# Mutational analysis of a nanobody against UPF0235 protein DMD54_11460

The starting design is a 125-residue nanobody (VHH) that cannot be placed with confidence on its target, the bacterial UPF0235 protein DMD54_11460. All structures and changes in binding described here are computed, and none has been checked by experiment.

Target sequence: MSHPLGPPHGPGGLTARLVLHVVPRAATTAVAGRHGDAIKIRIAAPPVDGAANDELVRFLAQRLGIPRSAIRITAGESARRKTVSIGGIATAAAIRLLEGV

Starting design: QLQLQESGPGLVKPSETLSLTCTVSGGSIIRRGVYWGWIRQPPGKGLEWIGHIYYLGFTDYNPSLENRVTISVDTSKNQFSLKLSSVTAADTAVYYCARFLFDFETDRFSLSGYRGQGTLVTVSS

Co-folded model of the target and the binder:
């Protein structure tokens, strides 16, 4: 990593927390609506050895326009239901970008 | 067609706050993967990155300046700004606002070729 994101940078320590429902082995990676309180994301990767997690982080970084190093899976690393933290952005803004635009 | 223009006082007294605004025209600051930032060049020295902001509020600052720097964005005015507090003569420099692109493959920022003309800010009694 060329620029690690440690504690929150700049004002206030804003951290988005997202609850996701991940569906692996999809043809393409995309947001696919909701699953209960979670945002459903199809992942174009097998559910083995971190491949789905790597693709999830790559997708989120690209969709939100932020560095991959700002994104951490904080719970559910081996589960379909995952919690992700994203430094430097509010939860509502992250949800809006994932579900809209 | 995209243009960036710095504005703000060219003279700032020691211990006060340097404040600059960058106005973006010919394009929107609301762009995925595009960051807006500040660099400076002190007399006789190279360019120094100060920091940048994403339009949603995500900021990153040069560690050497981070305790004195605030960068903010006003999407309704298509502007972003720099505040650098507690200035000294060492903060005398030409200040540029600039557009940065984020490369998702390398996790690196690069200067996109769009920056303002620069504005000299002198810190002097």

Residues are numbered sequentially along each chain, without an antibody numbering scheme. Each round mutates the binder and compares it with the reference, the best design up to that point.

## Round 1: F58Y

F58Y, in CDR2, greatly raises predicted affinity and enters the reference. The binder now takes a defined pose, with its Tyr58 resting against target Pro67, Ala70 and Gly88 and forming a backbone-to-backbone hydrogen bond with Gly88. These contacts do not reveal why the added hydroxyl matters so much.

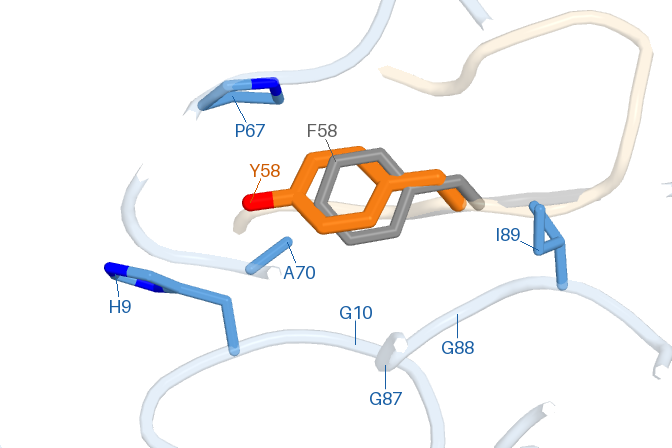
F58Y near target Pro67, Ala70 and Gly88, with the old side chain gray, the new one orange and target residues blue. Throughout, dashed lines are the polar contacts of just the one model drawn; the discussion ignores those that don't recur across predictions.

## Round 2: G57P

G57P is a large predicted loss for binding and is dropped. In CDR2, Gly57 only grazes target Pro11 and Gly88, yet proline leaves the binder without a reliable placement. Its ring may forbid a backbone shape that the loop needs.

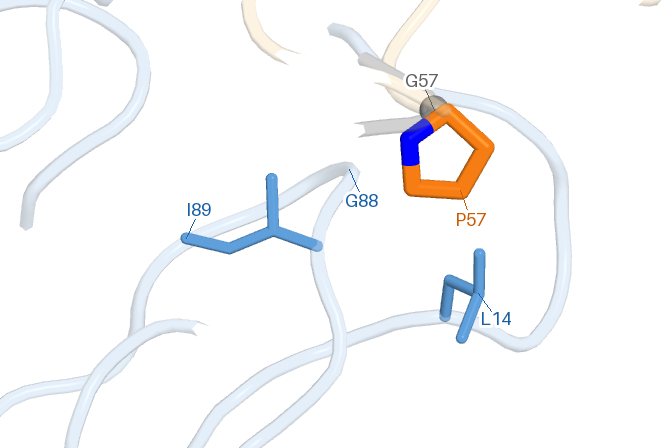
G57P laid onto the reference pose, near target Gly88 and Ile89.

## Round 3: G57V

G57V gives a much worse predicted binder, so glycine stays. The pose again becomes uncertain. Taken with proline, this suggests that the position requires the small size or backbone freedom of glycine.

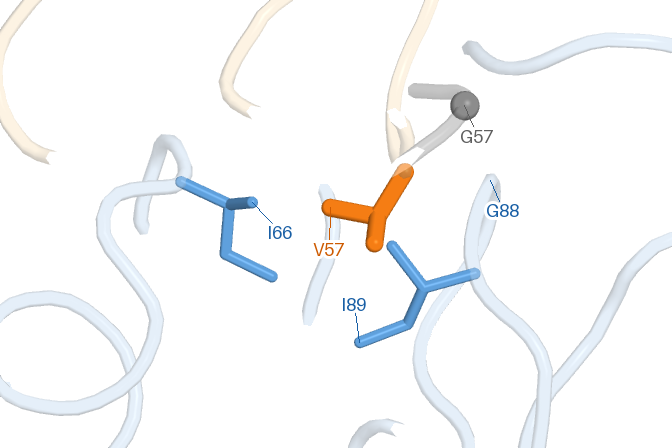
G57V laid onto the reference pose, near target Ile66, Gly88 and Ile89.

## Round 4: L56I

The computed effect of L56I on binding is strongly negative, and it is rejected. Leu56 of CDR2 lies against hydrophobic target Ile89 and Leu97, whereas the variant has no dependable pose. Since the two side chains are isomers, the likely cause is shape: isoleucine branches closer to the backbone.

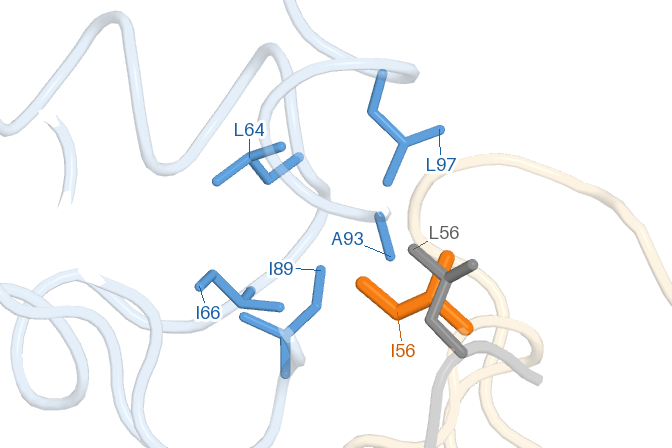
L56I beside target Ile89, Ala93 and Leu97.

## Round 5: D60E

The binder bearing D60E is predicted to hold the target better than the reference, and replaces it. Asp60 of CDR2 has no lasting target contact, while the longer glutamate just reaches target Pro67. So light a touch hardly explains the gain.

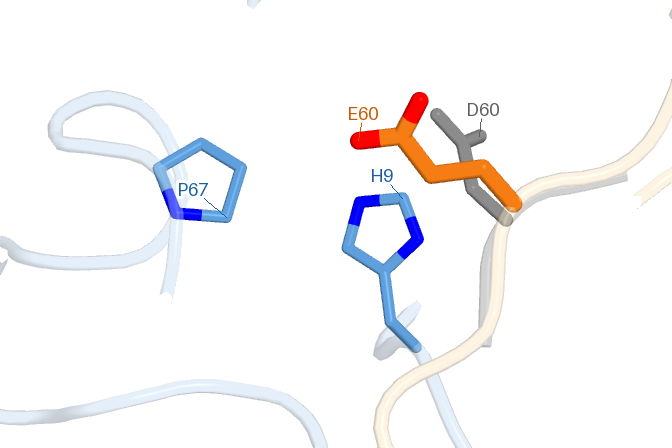
D60E near target His9 and Pro67.

## Round 6: L111P

L111P leaves predicted affinity about unchanged and is not retained. Neither residue at this CDR3 position engages the target steadily. Binder Tyr58 loses a contact with target Ile66, present in the reference, at no evident cost.

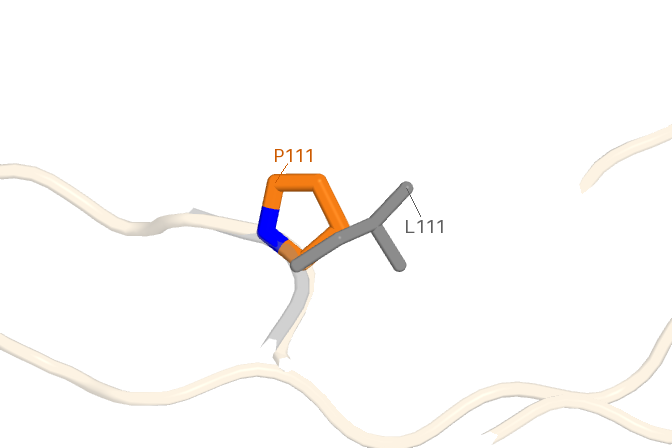
L111P, with no target residue close enough to be drawn.

## Round 7: Y58N

Y58N is a heavy loss for modelled binding and is discarded. Tyrosine spans target Ile66, Pro67, Ala70 and Gly88, but with asparagine the binder cannot be reliably placed. A short polar amide probably cannot cover this largely nonpolar patch.

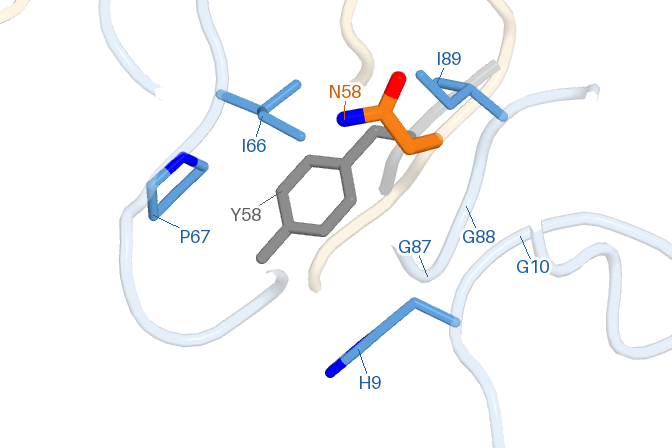
Y58N laid onto the reference pose, near target Ile66, Pro67 and Gly88.

## Round 8: L56T

L56T yields a far weaker predicted binder, so leucine remains. Threonine still touches target Ile89 and adds a hydrogen bond to the Gly88 backbone, while binder Glu66 meets target His9. However, binder Tyr58 leaves target Ile66, and binder Asp107 loses its salt bridge to target Arg68. Threonine, like isoleucine, branches at the beta carbon, which this site seems to tolerate poorly.

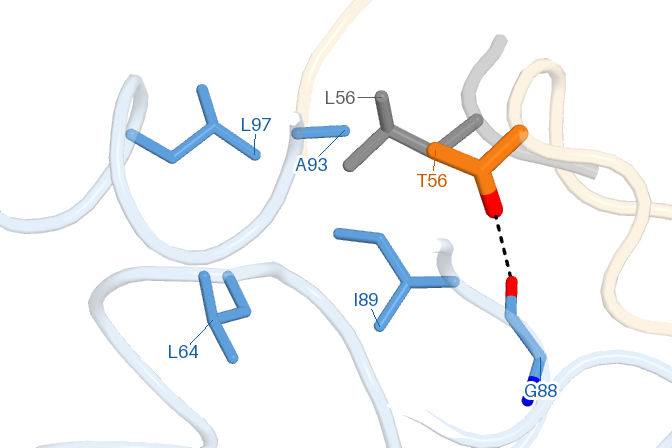
L56T beside target Gly88, Ile89 and Leu97.

## Round 9: Y58H

The predicted effect of Y58H on binding is sharply negative, and the reference stands. Histidine keeps the interactions with target Gly88 and hydrogen bonds to the Gly87 backbone, while binder Asp107 gains a bond to the backbone of target Arg68. The smaller ring, however, gives up target Ile66, Pro67 and Ala70, and that packing appears to outweigh the new bonds.

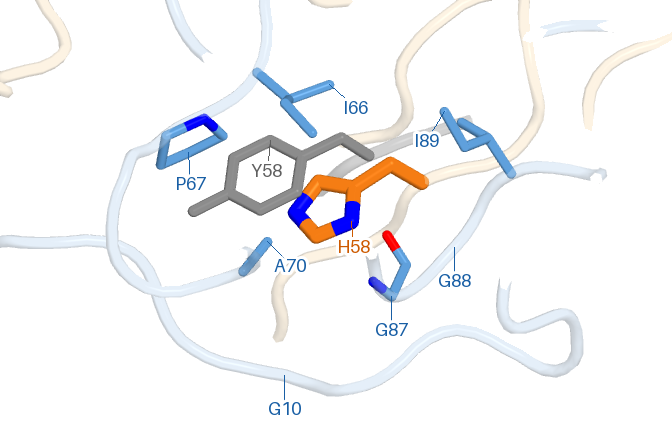
Y58H near target Pro67, Ala70, Gly87 and Gly88.

## Round 10: R32Q, Y54R and L56I

With R32Q, Y54R and L56I, the nanobody is expected to bind far worse than the reference, and none is kept. In the reference, binder Arg32 and Tyr54 hydrogen bond to the backbones of target Gln62 and Leu64, respectively, and the tyrosine covers target Leu64, Gly65 and Ile66. The variant has no trustworthy pose. L56I alone has the same effect, so the other two cannot be judged.

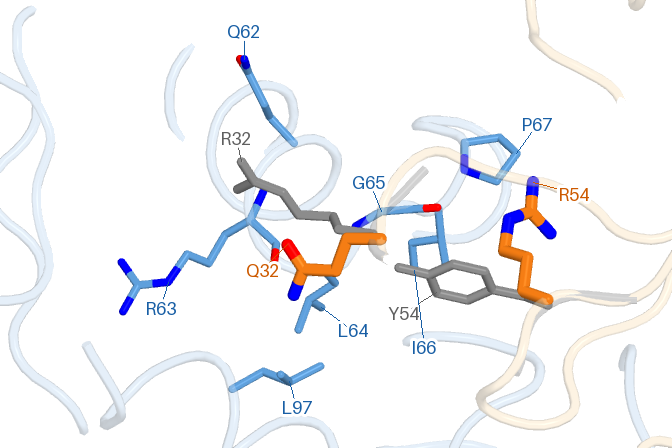
Y54R and R32Q laid onto the reference pose, near target Gln62, Leu64, Gly65 and Ile66.

## Round 11: Y35P

Y35P greatly lowers computed affinity and is set aside. Tyr35 of CDR1 hydrogen bonds to the backbone of target Gly65, and with proline no clear pose emerges. Proline cannot donate a hydrogen bond and may also distort the local backbone.

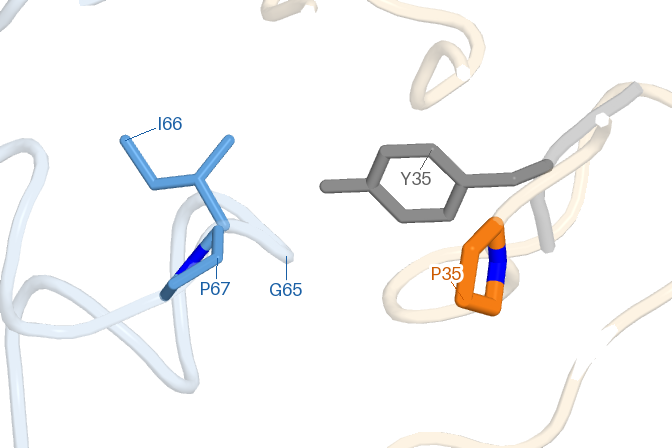
Y35P beside target Gly65, Ile66 and Pro67.

## Round 12: F102Q

F102Q is a major predicted loss for binding and is not adopted. Phe102 of CDR3 presses against target Ile66 and Pro67, which glutamine merely brushes, suggesting a need for a nonpolar side chain. Binder Tyr58 also loses target Ile66, and binder Asp107 trades its salt bridge with target Arg68 for a bond to that residue's backbone and contact with Pro67.

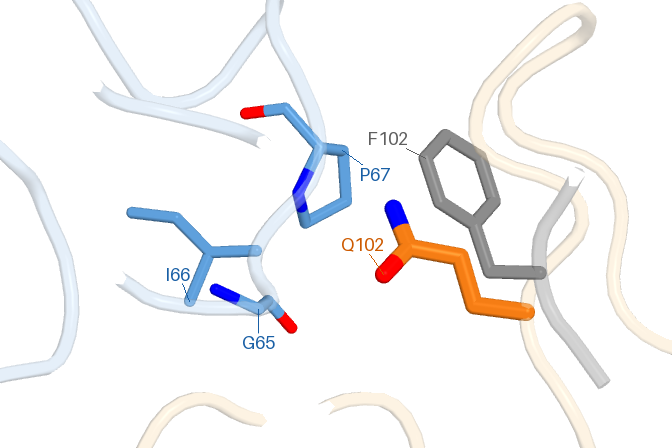
F102Q beside target Gly65, Ile66 and Pro67.

## Round 13: F102L

F102L makes a better predicted binder, which becomes the reference. Leucine preserves the packing against target Ile66 and Pro67, and binder Glu105 gains a salt bridge to target Arg68. Binder Tyr58 and Asp107 change just as they do with glutamine, so retained hydrophobic contact and the new bridge more plausibly separate the two outcomes.

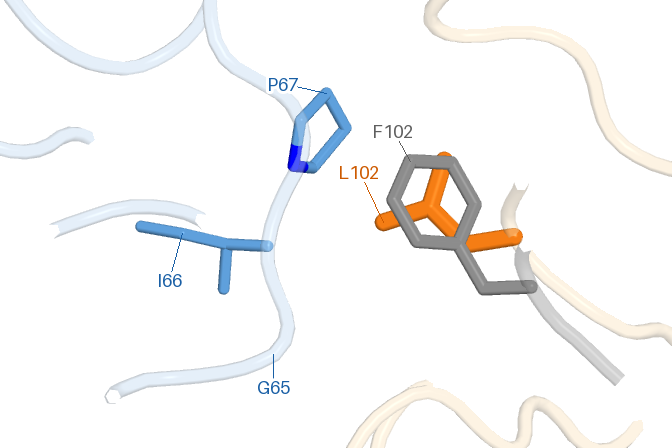
F102L beside target Gly65, Ile66 and Pro67.

## Round 14: G33Y

The modelled effect of G33Y on binding is negative, so glycine is retained. Gly33 of CDR1 skims target Gly65, whereas tyrosine lies against it and bonds to the Gln62 backbone. The pose shifts: binder Arg32 and Tyr58 gain contacts with target Gly65 and Ile66, respectively, but binder Phe104 loses Gly65. The added bulk may displace a better arrangement.

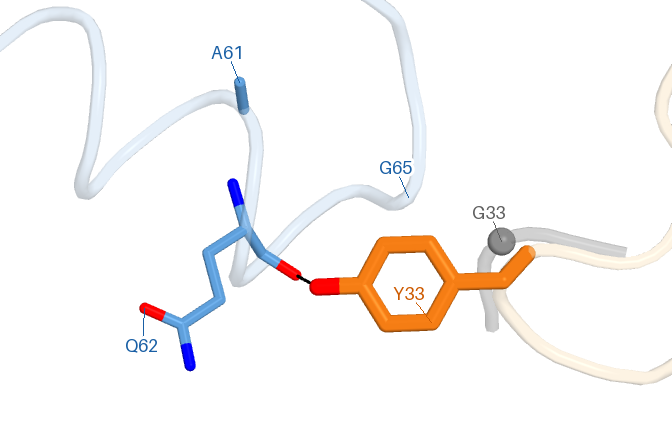
G33Y near target Ala61, Gln62 and Gly65.

## Round 15: H52W, Y58S and F104Q

The binder carrying H52W, Y58S and F104Q is predicted to attach far more weakly than the reference, which stays. In a shifted pose, its Trp52 newly reaches target Gly6, while its Ser58 holds target Gly88 but loses Pro67 and Ala70. Binder Gln104 exchanges packing against target Gln62 and Gly65 for hydrogen bonds to the target backbone. Binder Arg32 loses its bond to target Gln62 and nears the like-charged Arg63. Lost aromatic packing is a plausible cause, but no mutation is isolated.

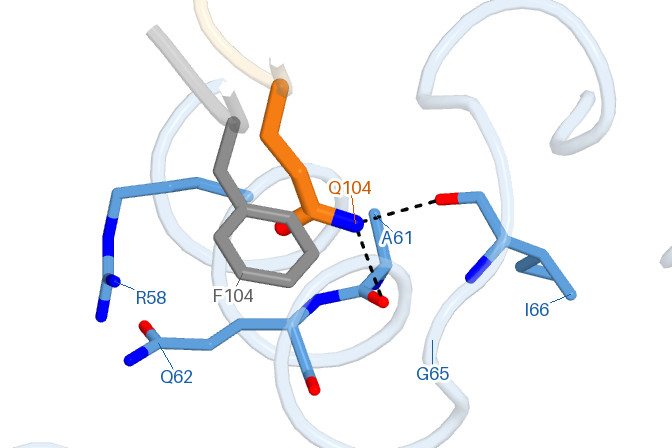
F104Q near target Ala61, Gln62, Gly65 and Ile66.

## Round 16: R32I, T59S and F109I

Together, R32I, T59S and F109I raise predicted affinity and are carried forward. Binder position 32 swaps a hydrogen bond to the backbone of target Gln62 for hydrophobic contact with Leu97. Binder Ser59 grazes target Pro8 through Pro11, where threonine grazes only His9 and Gly10, and binder Ile109 touches target Pro67 more lightly than phenylalanine does. Binder Tyr58 regains target Ile66, while the Glu105 salt bridge disappears. The Leu97 contact may help, though the contributions cannot be separated.

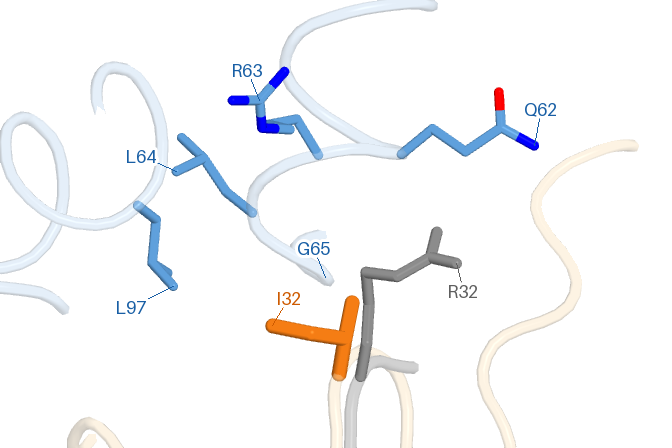
R32I near target Gln62, Arg63 and Leu97.

## The combined design: R32I, F58Y, T59S, D60E, F102L and F109I

The design from round 16 is the best overall, with a confidently modelled interface and far better predicted binding than the start.

Final design: QLQLQESGPGLVKPSETLSLTCTVSGGSIIRIGVYWGWIRQPPGKGLEWIGHIYYLGYSEYNPSLENRVTISVDTSKNQFSLKLSSVTAADTAVYYCARFLLDFETDRISLSGYRGQGTLVTVSS

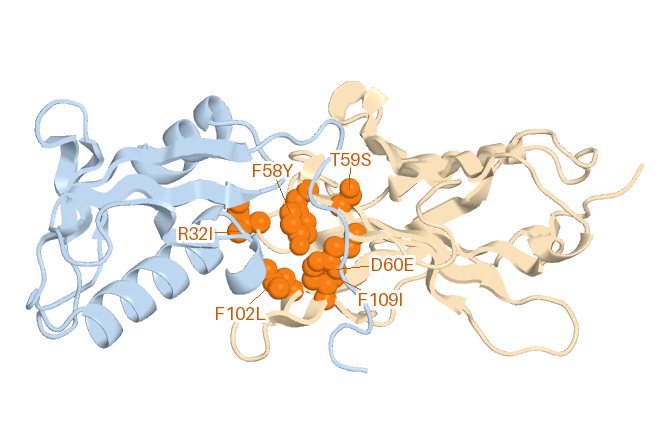
The final complex, with the target pale blue, the binder pale orange and side chains that differ from the start as orange spheres.

The predictions favor a binder that covers the target from Leu64 to Pro67, and around Gly88 and Ile89, with nonpolar surface while bonding to exposed backbone. In CDR2, they favor tyrosine specifically at 58, glycine at 57 and leucine at 56, with Tyr54 lying over target Leu64 to Ile66. In CDR1, Tyr35 bonds to target Gly65, and Ile32, tested only in combination, reaches target Leu97.

In CDR3, position 102 prefers a hydrophobic side chain, with leucine ahead of phenylalanine. Binder Phe104 covers target Ala61, Gln62 and Gly65, binder Asp107 bonds to target Arg68 and Ser69, and framework Trp49 and Pro63 meet target Leu5, although none of these is varied alone.

The predictions disfavor beta branching at binder position 56, proline or valine at 57, proline at 35, a bulky ring at 33 and smaller polar residues at 58 or 102. Where a variant gains hydrogen bonds by surrendering the mutated side chain's packing, predicted binding falls.